Engineer: The target is a plasmid pRiA4b ORF-3 family protein from Parasutterella sp.: MSSKRKATSVSLNIKEKTNNPHLWGEKMVNEFDLELFGSKNPVIWRRFLISDDCTFMEFHYALQILFDWQNCHMFCFKPERNRGNWLIADKRYEEPIDRNDIIEDAREVKLKDIFSPSRKVFFYNYDYGDNWQVKIALLHRHRKAYKGVRMSCRDGFGKAPPEDCGGLRGFQNLKNFFAGEPMEDPGVDYRYWLGLRDYETWDPYEFSVLAVDSDLMRLNRLLVEEGLYAFQKNR

The starting binder is a nanobody, numbered sequentially rather than by an antibody scheme: QVQLQESGGGLVQAGGSLRLSCKASGIIFRPYMTTWYRQAPGKERELVALIFPNGNSYTVDSVKGRFTISRDNVQNTVYLEMNNLKPEDTAVYYCNAFSIKGLAFYWGQGTQVTVSS

The predicted pose of the binder on its target:
């Protein structure tokens, strides 16, 4: 049982060597290591490239795809895993808990405004009840690798916790179910709960880079060409 | 073919109520995040209320306590109940559906709400 985390020799150089002098000015692409905090057996991680010009809202949508979540809970980005007074969130409905809280709008803040040589770590908190935390670690910055491509999954390991499974404890119970191990709550039928057909299996180590990257390319087209931000189209 | 059809708009006196409906064909609303937007003349389109696939909903401060979003999975319809209407609520109201899993989003054509004083 091998983890391909951090030391994985994933080839990054082919994409970074694109010779497209007609792309807009110099753009930087961040290479992130994304780790689901507290995950084990396996440690669940992703290797992800995303343009500096992307907003944190776009990053949120990408994270949903990377971790197979359904965008049905609140989220925020913060500089430390523990609660502080500075958040990047969707300001349309995220409210300060404390009068000293500073909430910046994920729809407006760009990755280049936050990540730098002096700030390489951030945290994504999704679903304040299940309390999923993803550690975002900047590994490297590259010149843009593909014409028009703003995000790409390069590698990953481990199947992410299903939506609403009950945090790390519920996820462990789910994994125990499929492994035939003792369950904390033995009354739950996770095959039924997940809607698995008889021939379908559930493997905690499974991750398809190709499938996820294909979905990220579709997301990018929605953001750029179909205008997911076109809430303000004049139609 | 996917279509979202808004209805229930019209002319109403200040203090009155309306219920907007957004009925979908070609998709089932349940796995979609559905949002009501509005656009007054000369203004940008603004979010009013949204409902997530899991049923959680939110409304913006300017309409909180007066507007309620809900979803009827049997009728495949999302509603916006609008109470205590004010002239500043006058706008074209639009329904939008978005699914991260389906990587798709759709707009309705809008329904006019006019609140007279």
């Amino acid at each position: 049982m091998s983890s391909k985390r951090k030391a994985t020799s994933v080839s990054l150089n082919i994409k970074e060597k694109t010779n497209n002098p007609h792309l807009w000015g110099e753009k930087m692409v961040n290479e992130f290591d994304l780790e689901l905090f507290g995950s084990k057996n396996p440690v669940i991680w992703r290797r992800f490239l995303i343009s500096d010009d992307c907003t944190f809202m776009e990053f949120h949508y990408a994270l949903q795809i990377l971790f197979d979540w359904q965008n049905c809970h609140m989220f925020c980005f913060k500089p430390e895993r523990n609660r502080g007074n500075w958040l990047i969130a969707d300001k349309r409905y995220e409210e300060p808990i404390d009068r000293n809280d500073i909430i910046e709008d994920a729809r407006e803040v760009k990755l280049k405004d936050i990540f730098s040589p002096s700030r390489k770590v951030f945290f994504y908190n999704y679903d304040y009840g299940d309390n999923w935390q993803v550690k975002i670690a900047l590994l490297h910055r590259h010149r843009k690798a593909y014409k028009g491509v703003r995000m790409s999954c390069r590698d990953g390991f481990g199947k992410a916790p299903p939506e609403d499974c009950g945090g790390l404890r519920g996820f462990q119970n789910l994994k125990n179910f499929f492994a035939g191990e003792p369950m904390e709550d033995p009354g739950v039928d996770y095959r039924y709960w997940l809607g698995l057909r008889d021939y379908e299996t559930w493997d905690p180590y499974e991750f398809s880079v190709l499938a996820v990257d294909s979905d990220l390319m579709r997301l990018n087209r929605l953001l750029v060409e179909e205008g997911l931000y076109a809430f303000q189209k004049n139609r | 073919q996917v279509q979202l059809q808004e209805s229930g708009g019209g002319l109403v006196q200040a203090g009155g109520s309306l219920r907007l409906s957004c009925k979908a064909s070609g998709i089932i609303f349940r796995p979609y995040m559905t949002t009501w937007y509005r656009q007054a003349p000369g203004k940008e389109r603004e979010l009013v209320a949204l409902i997530f696939p899991n049923g959680n909903s939110y409304t913006v401060d300017s309409v909180k306590g007066r507007f309620t979003i809900s979803r009827d999975n049997v009728q495949n319809t999302v509603y916006l109940e609008m109470n205590n209407l004010k002239p500043e609520d006058t706008a074209v109201y639009y329904c939008n559906a978005f699914s991260i899993k389906g990587l798709a989003f759709y707009w309705g054509q809008g329904t006019q709400v006019t609140v007279s004083s």

Where does it sit?

Analyst: The structures here are models, so every effect on binding is a prediction, not a measurement. The binder's CDR3 lies against target helices carrying Tyr61, Ile65, Leu219 and Leu222, while its CDR2 meets loops around target Cys72, Met74 and Tyr93.

Engineer: If we make Phe29→Ser, Met33→Asn and Phe52→Met in the binder, do we lose affinity?

Analyst: No, we are predicted to gain it. Phe52 lay against target Cys72, and Met52 also reaches His73 and Tyr93, perhaps because a flexible chain follows these loops better than a ring. Position 29 stays off the target and position 33 still grazes its Asn71. No mutation is isolated, and all three enter the parent sequence, the best design so far.

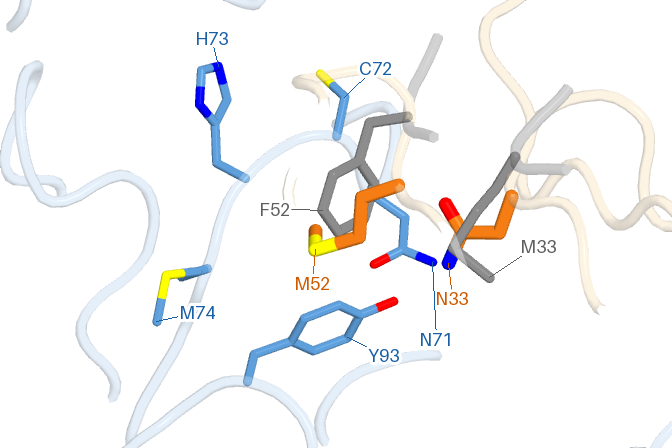
Phe52→Met and Met33→Asn near target Asn71, Cys72, His73 and Tyr93, with old side chains gray, new ones orange and target residues blue. Dashes in these pictures mark polar contacts in a single prediction; some don't hold up in repeat predictions, and the text doesn't count them.

Engineer: Relative to the parent sequence, is Asn54→Ser a tighter or looser binder?

Analyst: Tighter, by prediction, so it is carried forward. Both residues only brush target Cys72, but binder Asn33 now hydrogen-bonds to the target's Asn71 backbone, and binder Met52 and Asn56 reach its Met74. The benefit may come from neighbors settling into place.

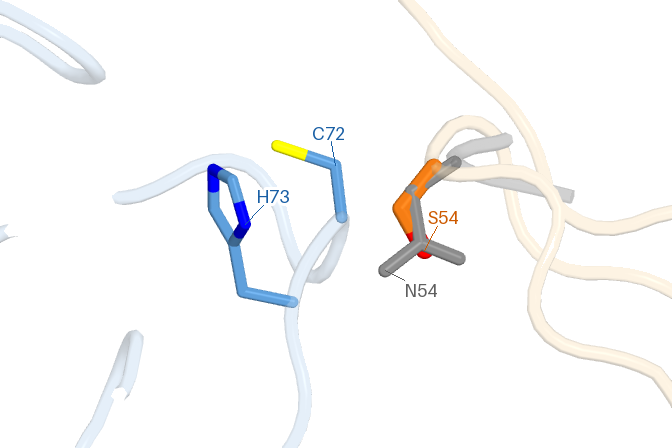
Asn54→Ser beside target Cys72 and His73.

Engineer: Assess whether Ser57→Met is likely to gain or lose affinity.

Analyst: Likely to lose it, so Ser57 stays. Either side chain only skims target Arg92 and Tyr93, and the contacts don't explain the loss.

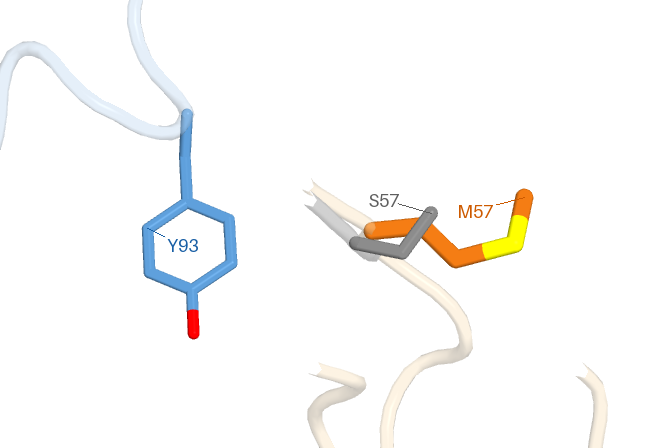
Ser57→Met near target Tyr93.

Engineer: Estimate whether Pro31→Ala, Phe98→Pro and Phe105→Tyr together improve, impair or maintain binding.

Analyst: They likely impair it severely, and are dropped. Pro31 rested on target Gln70 and Cys72, Phe98 on Tyr61, and Phe105 lightly on Leu222 and Glu226. The candidate cannot be placed reliably, so its contacts are unknown. Proline at 98 removes a ring and may distort CDR3, but any of the three could be responsible.

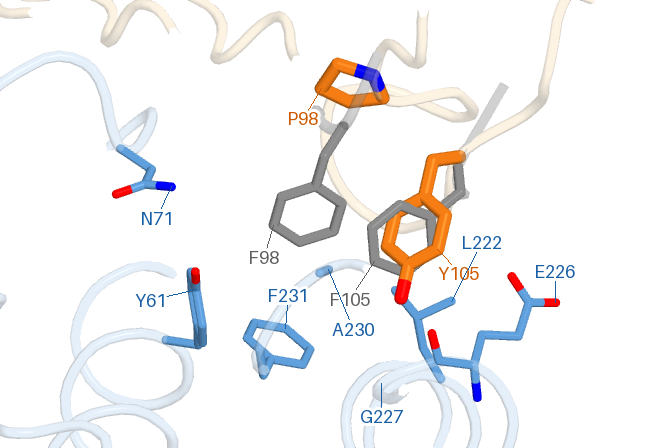
Phe105→Tyr and Phe98→Pro overlaid on the parent's pose, near target Tyr61, Leu222 and Glu226.

Engineer: If Asn33→Gln were made, would you call the result stronger or weaker?

Analyst: Weaker in the model, so we keep Asn33. Its hydrogen bond to the target's Asn71 backbone disappears, and binder Met52 loses its hold on target Cys72, His73 and Met74. Contacts gained elsewhere don't compensate. The extra methylene probably carries the amide out of position.

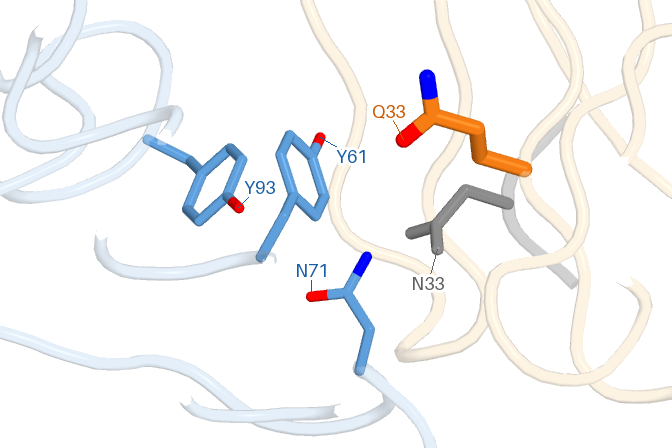
Asn33→Gln among target Tyr61, Asn71 and Tyr93.

Engineer: If we make Pro31→Asp, Tyr58→Ile and Gly102→Tyr, do we lose affinity?

Analyst: Yes, predicted affinity falls, and the parent stands. Asp31 gives up proline's contacts with target Gln70 and Cys72. Position 58 trades target Arg92 for Met74 and Tyr93, while Tyr102 hydrogen-bonds through its backbone to target Arg218, which glycine only grazed. With gains and losses mixed, the cause is unclear.

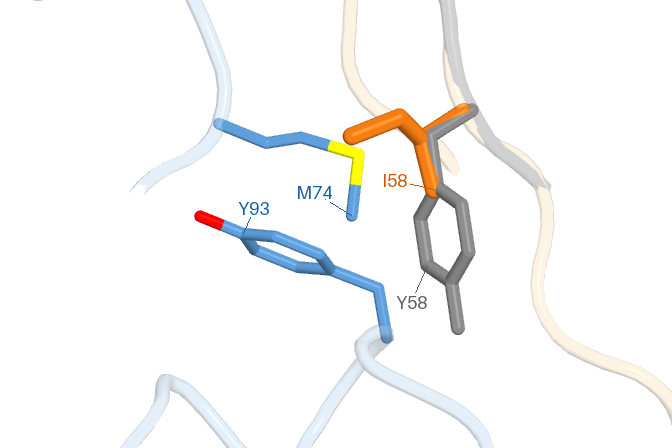
Tyr58→Ile near target Met74 and Tyr93, with the parent overlaid on the candidate's pose.

Engineer: Is a candidate with Tyr32→Leu, Ser54→Thr and Leu103→Ile tighter or looser than the parent?

Analyst: Predicted to be tighter, and it becomes the parent sequence. Ile103 keeps leucine's contacts with target Asp215, Arg218 and Leu219 and adds Ile65 and Leu222, suggesting its branching suits this largely hydrophobic patch. Position 32 stays off the target, and 54 remains peripheral. Binder Pro31 loses its contacts, but its neighbor Arg30 now meets target Gln70 and Glu163 and forms a salt bridge with Asp164. The credit can't be divided.

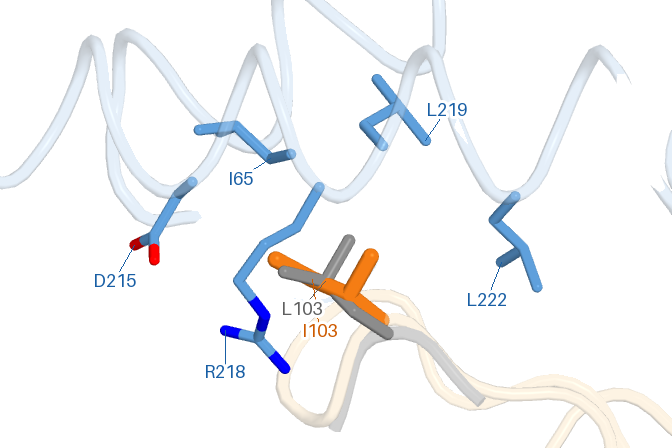
Leu103→Ile among target Ile65, Asp215, Arg218, Leu219 and Leu222.

Engineer: Are Ser29→Arg, Leu50→Phe and Thr54→Ile together likely to gain or lose affinity?

Analyst: Likely to lose a great deal, so none is kept. Arg29 loses serine's glancing contact with target Gln70, Phe50 meets target Arg92 and Tyr93 just as leucine did, and Ile54 presses more closely on target His73. Crowding is possible, but these contacts don't account for so large a drop.

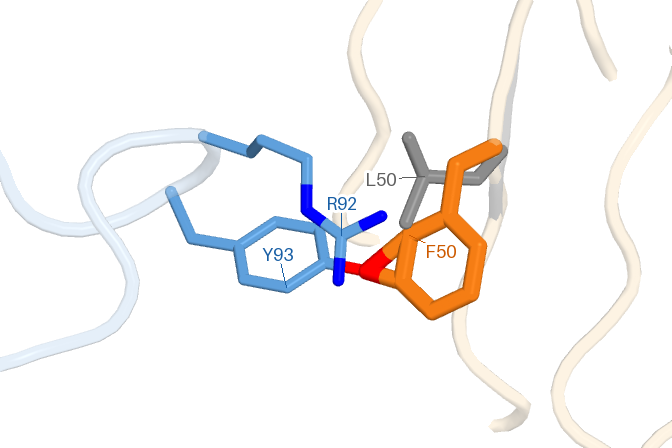
Leu50→Phe against target Arg92 and Tyr93.

Engineer: Does Ile51→Val improve, impair or maintain binding?

Analyst: It likely maintains it. Both residues hardly reach target Tyr93, so one carbon fewer seems to matter little. Without a gain, the parent keeps Ile51.

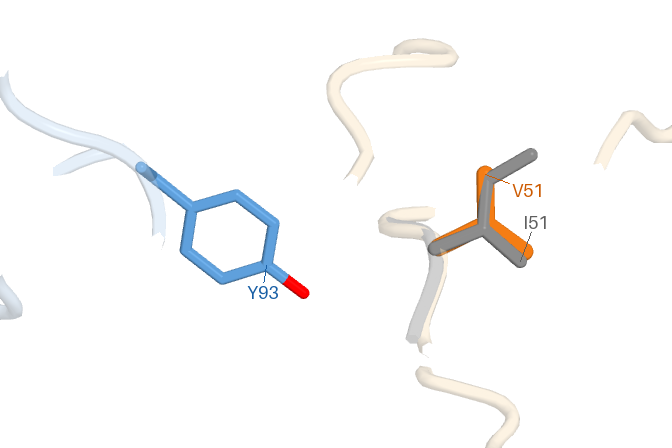
Ile51→Val near target Tyr93.

Engineer: Would Asn56→Tyr, Ile103→Gly and Phe105→Leu make a stronger or weaker binder?

Analyst: Much weaker, the model predicts, and we discard it. Tyr56 adds target Met74 to Tyr93. Leu105 keeps target Leu222 but exchanges Glu226 and Phe231 for Leu228. Gly103 all but vacates isoleucine's patch, and the backbone hydrogen bond from binder Gly102 to target Arg218 goes too. That lost burial is a plausible cause, though it isn't tested alone.

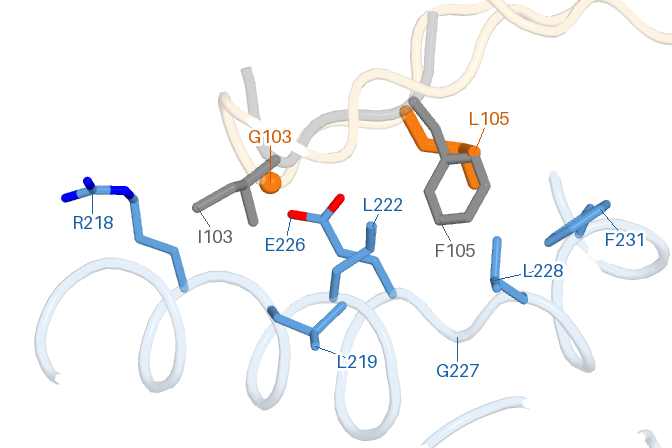
Phe105→Leu and Ile103→Gly near target Arg218, Leu219, Leu222 and Phe231.

Engineer: If we make Ser29→Glu, Arg30→Lys and Phe105→Ile, do we lose affinity?

Analyst: No, predicted affinity is about the same, and the parent is unchanged. Lys30 loses the hydrogen bond to target Gln70 but keeps the salt bridge with Asp164, so positive charge may be what counts. Ile105 retains target Leu222 and Glu226 while missing Phe231. Glu29, like serine, just brushes target Gln70.

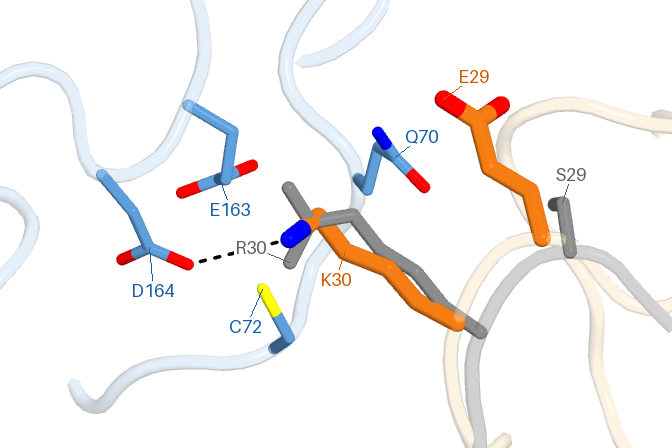
Arg30→Lys and Ser29→Glu near target Gln70, Glu163 and Asp164.

Engineer: With Ser29→Gly, Ile51→Val and Met52→Pro, is binding tighter or looser?

Analyst: Far looser in the prediction, so these are left behind. Positions 29 and 51 lose their faint contacts, and Pro52 keeps target Tyr93 but not methionine's reach to His73 and Met74. Since Val51 alone is neutral, I suspect the short, rigid proline, without excluding Gly29.

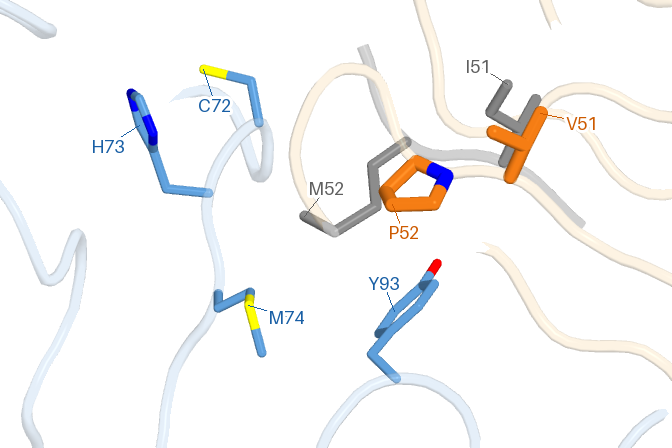
Met52→Pro and Ile51→Val near target His73, Met74 and Tyr93.

Engineer: Assess Pro53→Gly for a gain or loss of affinity.

Analyst: A loss is likely, so Pro53 remains. Its ring sits against target Cys72, whereas glycine makes no lasting contact and may also loosen CDR2.

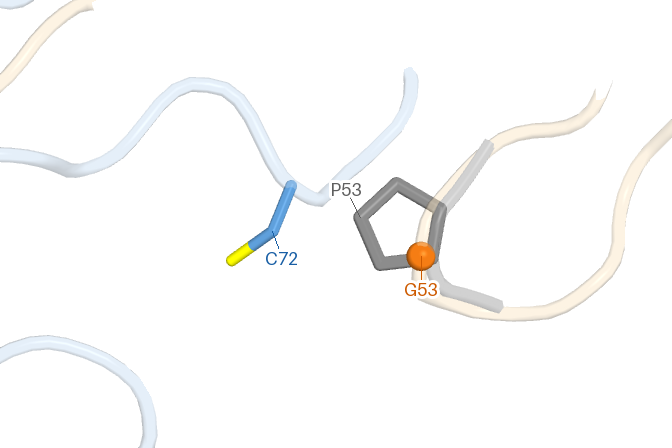
Pro53→Gly beside target Cys72.

Engineer: Estimate the effect of Asn56→Ala, Tyr58→Glu and Phe98→His on binding.

Analyst: They likely impair it badly, and are not adopted. Asn56 contacted target Tyr93, Tyr58 met Arg92, and Phe98 lay on Tyr61 and Leu222. No trustworthy arrangement emerges for this candidate. Replacing two aromatic residues with more polar ones could cost packing, but that is only an inference.

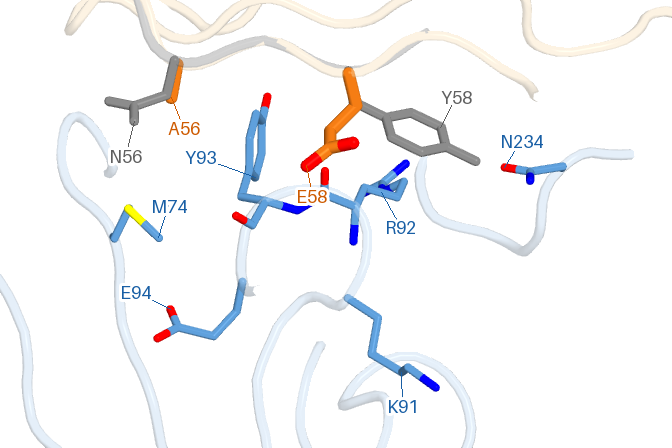
Tyr58→Glu and Asn56→Ala overlaid on the parent's pose, near target Met74, Arg92 and Tyr93.

Engineer: Would you call Phe98→Trp stronger or weaker?

Analyst: Far weaker, as modeled, so Phe98 stays. Tryptophan keeps target Tyr61 but swaps Leu222 for Phe231. Binder Arg30 also loses target Gln70, Glu163 and Asp164, despite some new contacts nearby. The larger ring may shift how the whole binder sits.

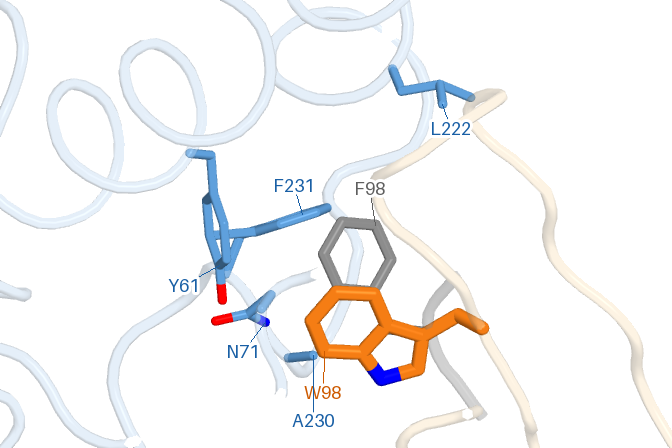
Phe98→Trp among target Tyr61, Leu222 and Phe231.

Engineer: If we make Asn33→His, Ile51→Phe and Ser57→Leu, do we lose affinity?

Analyst: Yes, predicted affinity falls sharply, and the parent is retained. His33 keeps the hydrogen bond to the target's Asn71 backbone and adds another to that residue. Phe51 drifts off target Tyr93, and Leu57 only skims it. Binder Arg30 again loses its partners, which may outweigh the added bond, though no single mutation can be blamed.

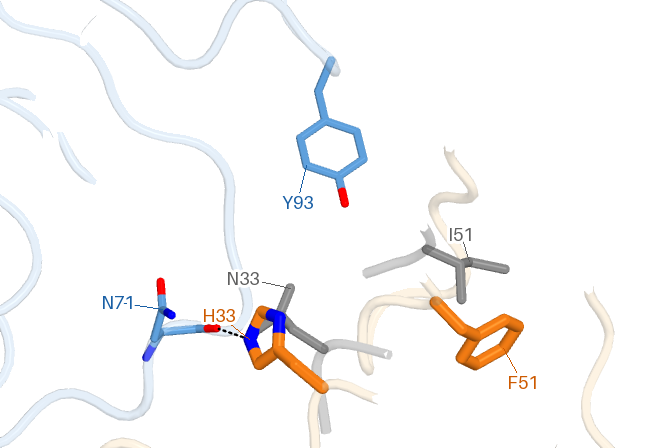
Asn33→His and Ile51→Phe near target Asn71 and Tyr93.

Engineer: Which design comes out best overall?

Analyst: The one carrying Phe29→Ser, Tyr32→Leu, Met33→Asn, Phe52→Met, Asn54→Thr and Leu103→Ile. It is predicted to bind far better than the start, with a confidently modeled interface: QVQLQESGGGLVQAGGSLRLSCKASGIISRPLNTTWYRQAPGKERELVALIMPTGNSYTVDSVKGRFTISRDNVQNTVYLEMNNLKPEDTAVYYCNAFSIKGIAFYWGQGTQVTVSS

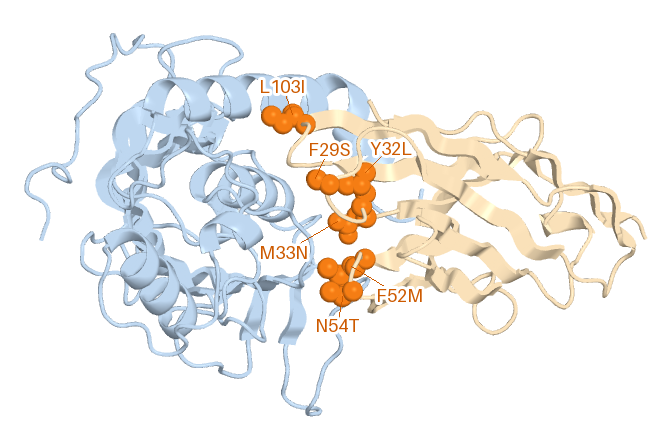
The final complex, with the target pale blue, the binder pale orange and side chains that differ from the start as orange spheres.

Engineer: What does this target want from a binder?

Analyst: On its helices, the predictions favor hydrophobic side chains of the right size: Phe98 against target Tyr61 and Leu222, Ile100 and Ile103 around target Ile65, and phenylalanine or perhaps isoleucine at 105. On its loops, they favor flexible Met52 and rigid Pro53, with Leu50, Asn56 and Tyr58 covering target Arg92 and Tyr93, and a small serine or threonine at 54.

The favored polar contacts are a positive residue at 30 for target Asp164, Asn33 for the target's Asn71 backbone, Lys101 for target Asp68, and the Gly102 backbone for target Arg218. Positions 100 and 101 are never varied, so only their contacts support them.

The predictions argue against Trp98, Gln33, Gly53 and Met57, each unfavorable alone. Less certainly, because they come with other mutations, avoid proline at 52 or 98 and glycine at 103.